Mutations in a minibinder against a hemerythrin domain-containing protein

The target was a hemerythrin domain-containing protein from Betaproteobacteria. Its binding site spanned several helices and a glycine-rich loop.

Target sequence: MSRIRAYMSADHRRCDAHFVAAEEAVLAGDWEAAGAAFRRYGDALDAHLAMEEEVLFPAFEEETGMTGGPTAMMRAEHRELRSLVRRVQDALTHREVEAWLGSSEMLRILAQQHDLKEEGVLYPMMDRALAGRQDELLPQIASLAAEAADA

Starting 70-residue binder: RRRRRRIRRRRRRRRRISEALRRLLRKNFNSFLNSWMWFLAEQAKKGYSDEEIKELAEQVLKLAEILLSV

All structures and binding effects were computed estimates that would need experimental confirmation. Each variant was compared with the parent sequence, the best design up to that point. Mutations always refer to the binder.

1. R14L replaced a helix 1 arginine that had no stable target contact. It was likely a wash for predicted binding. The leucine also found no partner, so the starting design remained the parent.

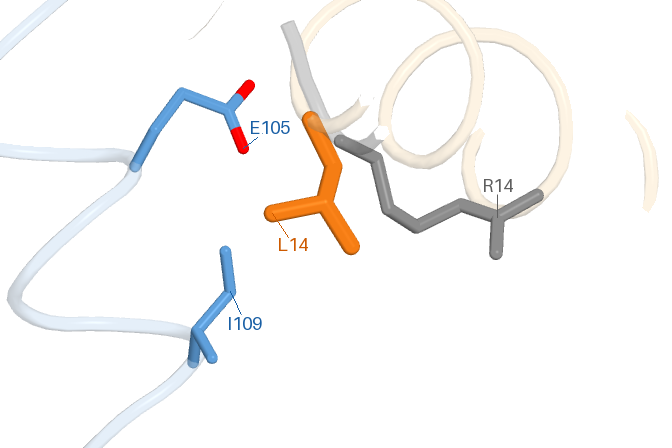
R14L near target E105 and I109, with the old side chain gray, the new one orange and target residues blue. Here and below, any dashes link polar atoms that lie close in one sampled model; the text goes by what most predictions agree on, which may be fewer bonds.

2. R13Q changed the neighboring arginine, which also lacked a lasting contact. The variant gave predicted affinity parity and was not kept. Glutamine engaged nothing either, suggesting that this charge contributed little.

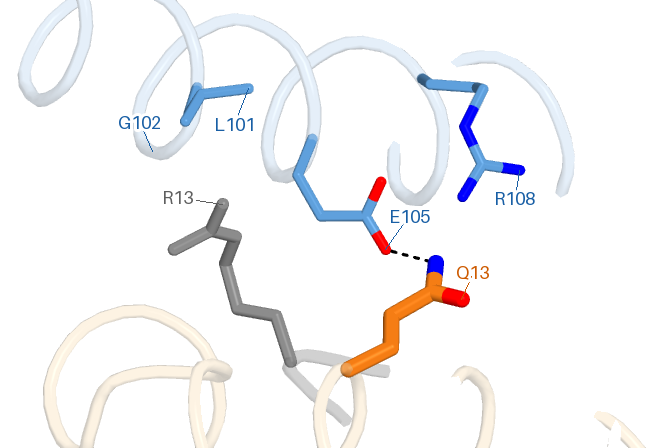
R13Q with target L101, G102, E105 and R108.

3. K27G removed a helix 2 lysine that formed a salt bridge with target E80. With it introduced, binding was predicted to stay about the same, and the parent was unchanged. Glycine made no contact, so the bridge seemed dispensable, perhaps because water competes well for surface charges.

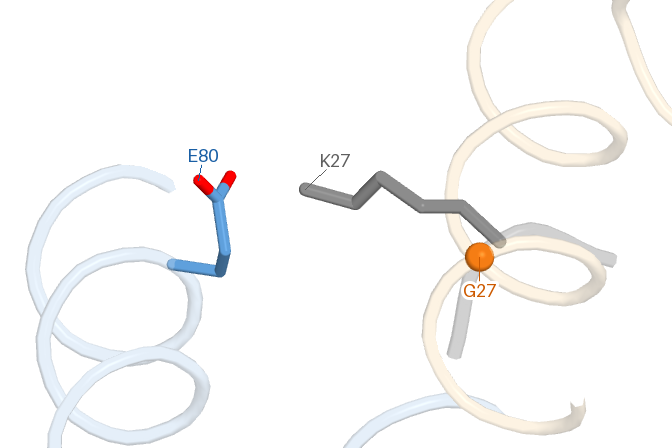
K27G with target E80.

4. L21F+K46R altered both ends of helix 2, where L21 touched target M106 and K46 hydrogen-bonded to the target T64 backbone. The pair appeared beneficial to predicted binding and became the parent. F21 covered target M106, I109 and L110, while R46 bonded to the target E63 backbone and lay against T64. Binder R16 also gained contacts. The ring plausibly filled the hydrophobic patch better, but neither mutation was tested alone.

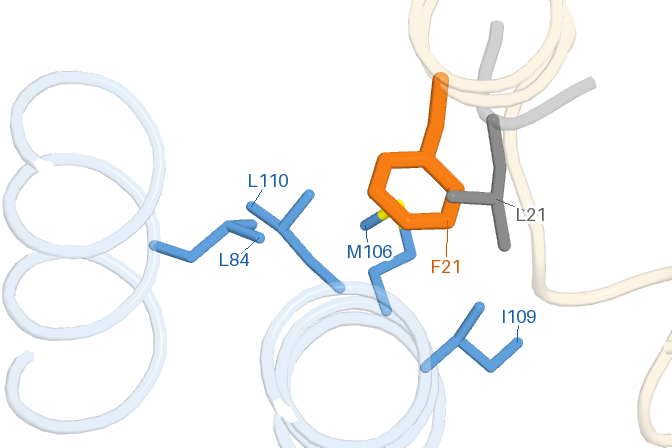
L21F with target L84, M106, I109 and L110.

5. L25N+Y48W changed a helix 2 leucine resting on target I109 and a loop tyrosine against target R128. Computationally, this was likely a wash, and it was set aside. N25 hydrogen-bonded to target Q113, W48 only grazed target T64, M125 and A129, and binder R16 lost its contacts. Gains and losses may have canceled.

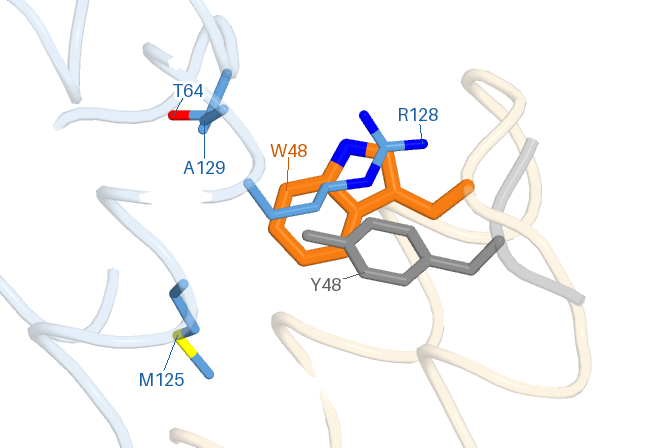
Y48W with target T64, M125, R128 and A129.

6. F39L+L63H replaced a helix 2 ring nestled among target F60, T64, M66, P70 and M125, and a helix 3 leucine against target L116 and G120. The variant showed a predicted affinity loss and was dropped. L39 no longer reached target F60 or T64, while H63 kept the leucine's contacts and bonded to the target L116 backbone. An underfilled pocket at position 39 was a plausible cause, although histidine could have contributed.

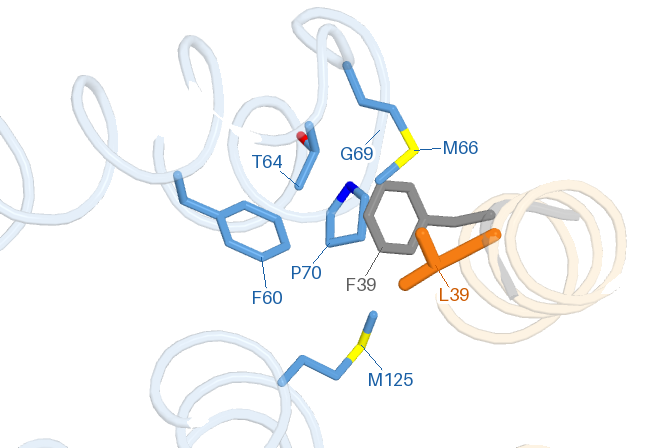
F39L with target F60, T64, M66, P70 and M125.

7. L63I changed only the leucine against target L116 and G120. With this substitution, binding was predicted to improve, and the variant became the parent. I63 added contact with target K117, and binder I66 reached target L116. Branching nearer the backbone may have fitted this helical surface more closely.

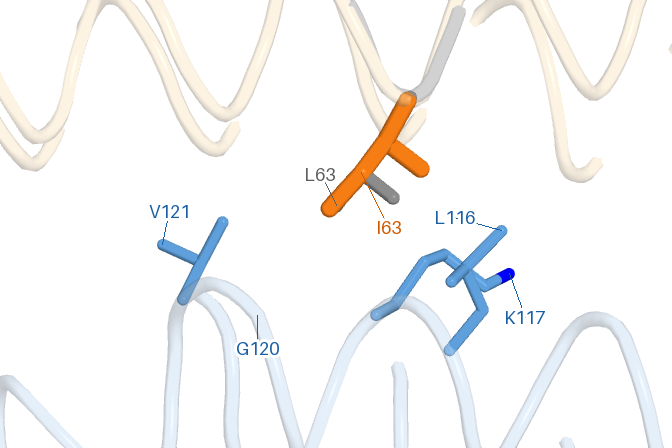
L63I with target L116, K117, G120 and V121.

8. L24H+I63M replaced a helix 2 leucine beside target E80 and the isoleucine touching target L116, K117 and G120. The pair appeared strongly detrimental to predicted binding and was discarded. H24 hydrogen-bonded to target E80, M63 traded target K117 for V121, and binder W36 lost target M73 and M74. The longer methionine or the polar histidine may have shifted the binder; their effects were not separated.

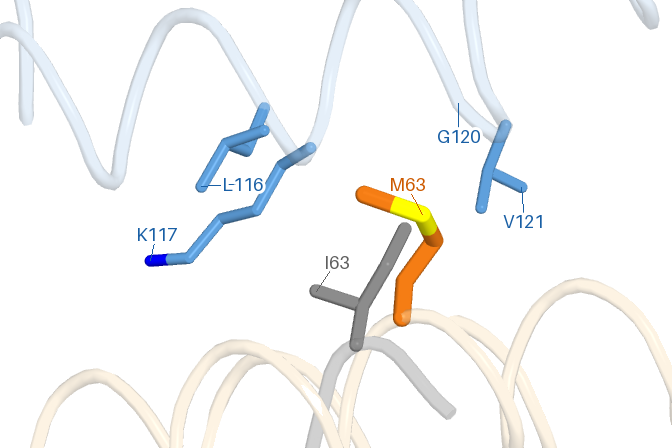
I63M with target L116, K117, G120 and V121.

9. R16P+I17V altered the end of helix 1 and the following loop, where R16 touched target G102 and I17 touched target E105 and M106. The prediction made this a likely wash, and the parent stood. P16 skimmed target E105 and V17 retained M106, suggesting a tolerant edge of the interface.

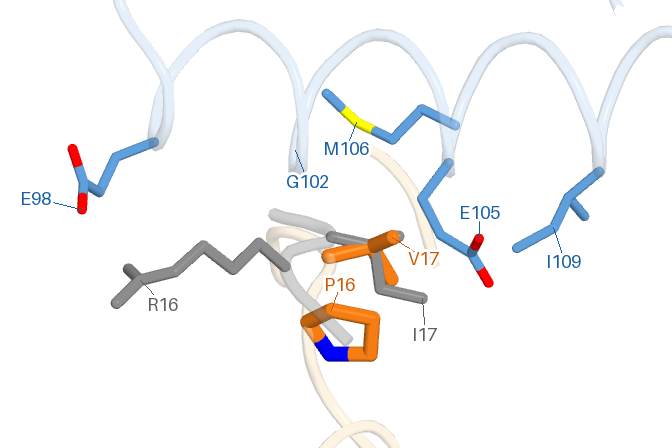
R16P+I17V with target E98, G102, E105, M106 and I109.

10. R14Y returned to a helix 1 arginine without a stable partner. The result was predicted affinity parity, and it was not adopted. Like leucine, tyrosine made no lasting contact, consistent with a position outside the interface.

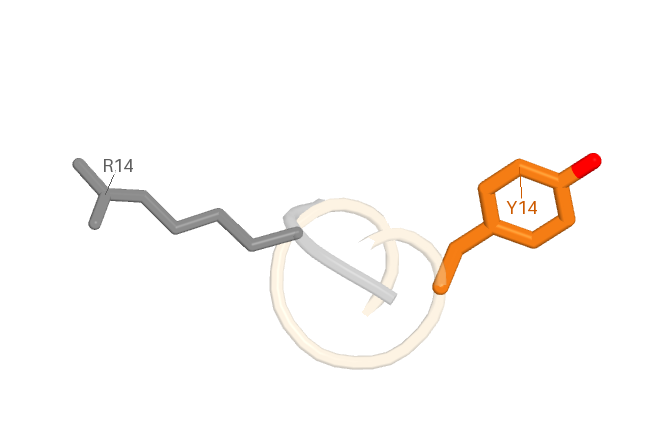
R14Y, with the old binder overlaid on the new pose and no target residue close enough to draw.

11. I17V+F21I shortened the loop residue touching target E105 and M106 and replaced the ring covering target M106, I109 and L110. With both introduced, binding was predicted to weaken greatly, so the parent was retained. V17 moved to target G102, I21 traded target L110 for E105, and binder L24, N28 and S31 lost contacts. Because I17V had been tolerated alongside R16P, loss of the ring was the likelier cause.

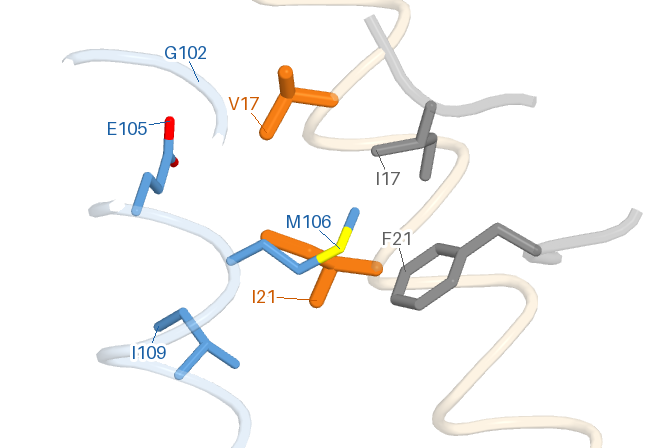
I17V+F21I with target G102, E105, M106 and I109, the old binder overlaid on the new pose.

12. R46E+E52D changed the arginine bonded to the target E63 backbone and a helix 3 glutamate salt-bridged to target R128. The pair appeared severely detrimental to predicted binding and was not kept. No reliable bound arrangement emerged, so contacts could not explain the result. Glutamate cannot donate arginine's hydrogen bond and might be repelled by target E63, while the shorter aspartate might miss R128.

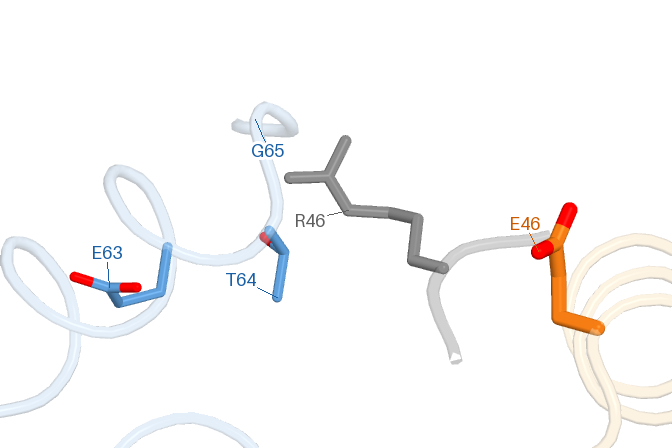
R46E with target E63, T64 and G65, the variant overlaid on the earlier pose.

13. N28Q lengthened a helix 2 amide lying against target E77. In the model it was likely a wash, leaving the parent unchanged. Q28 kept that contact, suggesting room for either amide, although binder I66 lost target L116.

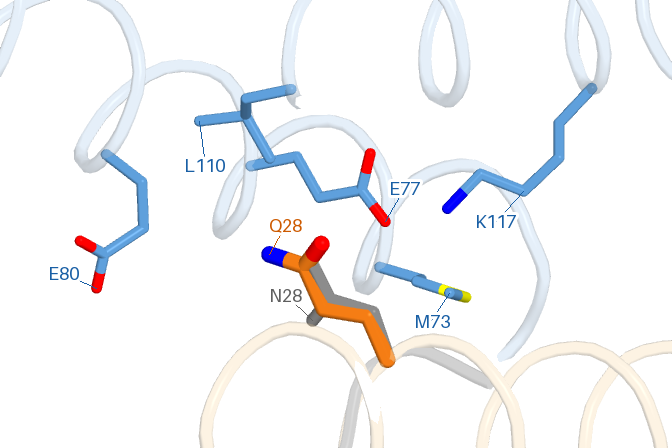
N28Q with target M73, E77, E80, L110 and K117.

14. I63T replaced the isoleucine against target L116, K117 and G120. The variant gave a predicted affinity gain and became the parent. T63 touched target K117 and V121, binder K27 and N28 regained polar bonds to target E80, and binder W36 shifted from target M73, M74 and K117 toward M125. Threonine keeps isoleucine's branching with less bulk, which may have let the helices settle better.

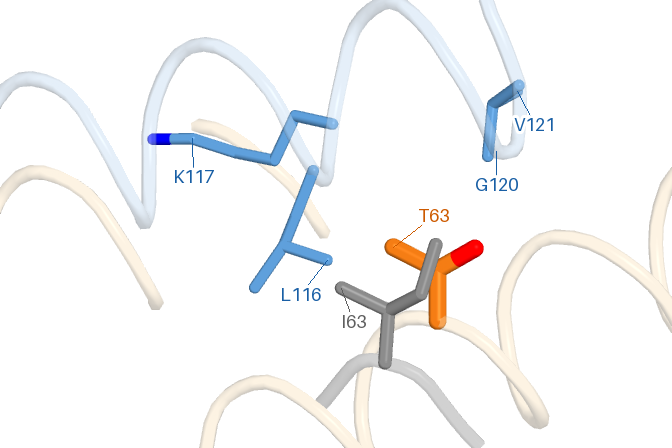
I63T with target L116, K117, G120 and V121.

15. V60Y changed a helix 3 valine resting on target V121. With tyrosine there, binding was predicted to weaken, and the mutation was dropped. Y60 only brushed target V121, binder S31 and F32 lost target M73, and the bridge from binder K27 disappeared. The ring was probably too bulky to sit as valine had.

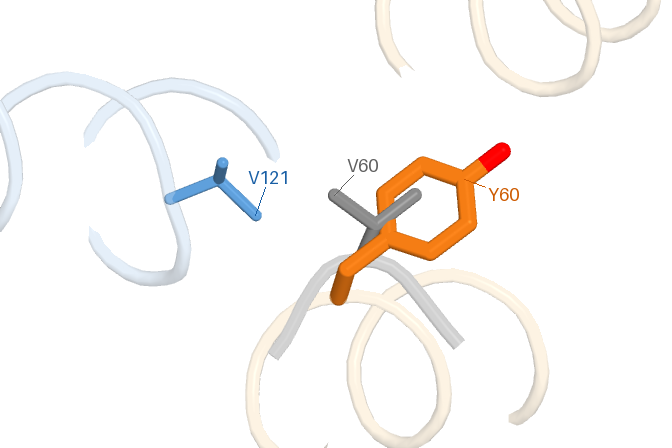
V60Y with target V121.

16. R46W replaced the arginine that, in this parent, bonded to the target T64 backbone. It appeared highly detrimental to predicted binding and was discarded. The complex could not be modeled with confidence. Lysine and arginine can reach the exposed carbonyls at this target helix end and complement nearby acidic residues, which rigid, uncharged tryptophan presumably could not.

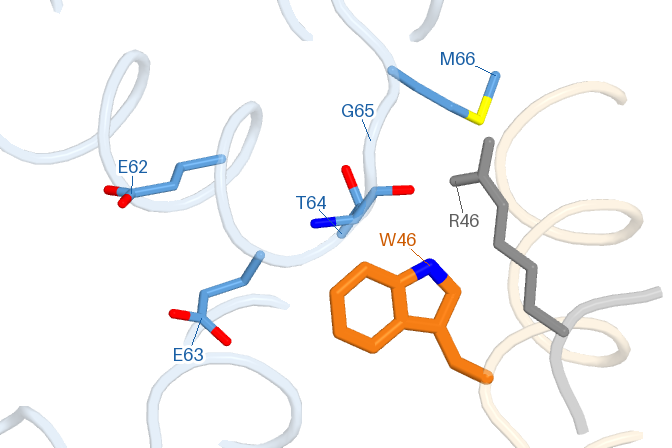
R46W with target E62, E63, T64, G65 and M66, the variant overlaid on the earlier pose.

17. R16N+F39Y changed the arginine touching target L101 and G102 and the ring among target F60, T64, M66, P70 and M125. For predicted binding this was likely a wash, and the parent stood. N16 had no stable partner, while Y39 kept the ring's contacts except target M125. The pocket seemed to accept either aromatic residue.

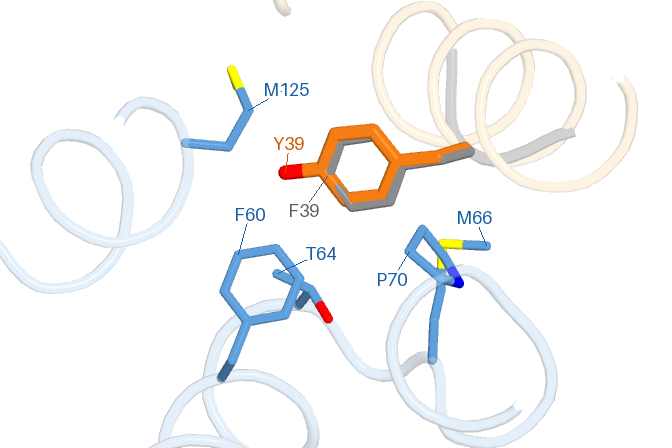
F39Y with target F60, T64, M66, P70 and M125.

The best design was variant 14, which carried L21F+K46R+L63T relative to the start. Its predicted binding was far better than the starting design's, and its interface was modeled with confidence.

Final binder sequence: RRRRRRIRRRRRRRRRISEAFRRLLRKNFNSFLNSWMWFLAEQAKRGYSDEEIKELAEQVLKTAEILLSV

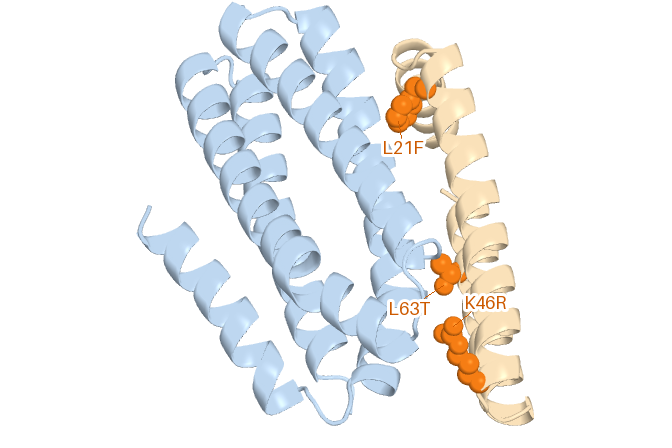
The final complex, with the target pale blue, the binder pale orange and side chains differing from the start as orange spheres.

Overall, the predictions favored a binder whose helix 2 laid aromatic rings on the target's hydrophobic patches: F21 on target M106, I109 and L110, and phenylalanine or tyrosine at 39 beside target F60, M66 and P70. Binder F32, W36 and W38 also lined the interface but were never varied. Position 46 suited a long, positively charged hydrogen-bond donor facing the backbone of target E63 and T64. On helix 3, compact branched residues were favored near target K117 and V121: valine at 60, and threonine or, less so, isoleucine at 63.

Binder positions 13, 14, 16, 27 and 28 tolerated the changes tried. The predictions argued against tryptophan at 46 and tyrosine at 60. With less certainty, because they came from paired mutations, they also disfavored losing the ring at 21 or 39, and the combinations R46E+E52D and L24H+I63M.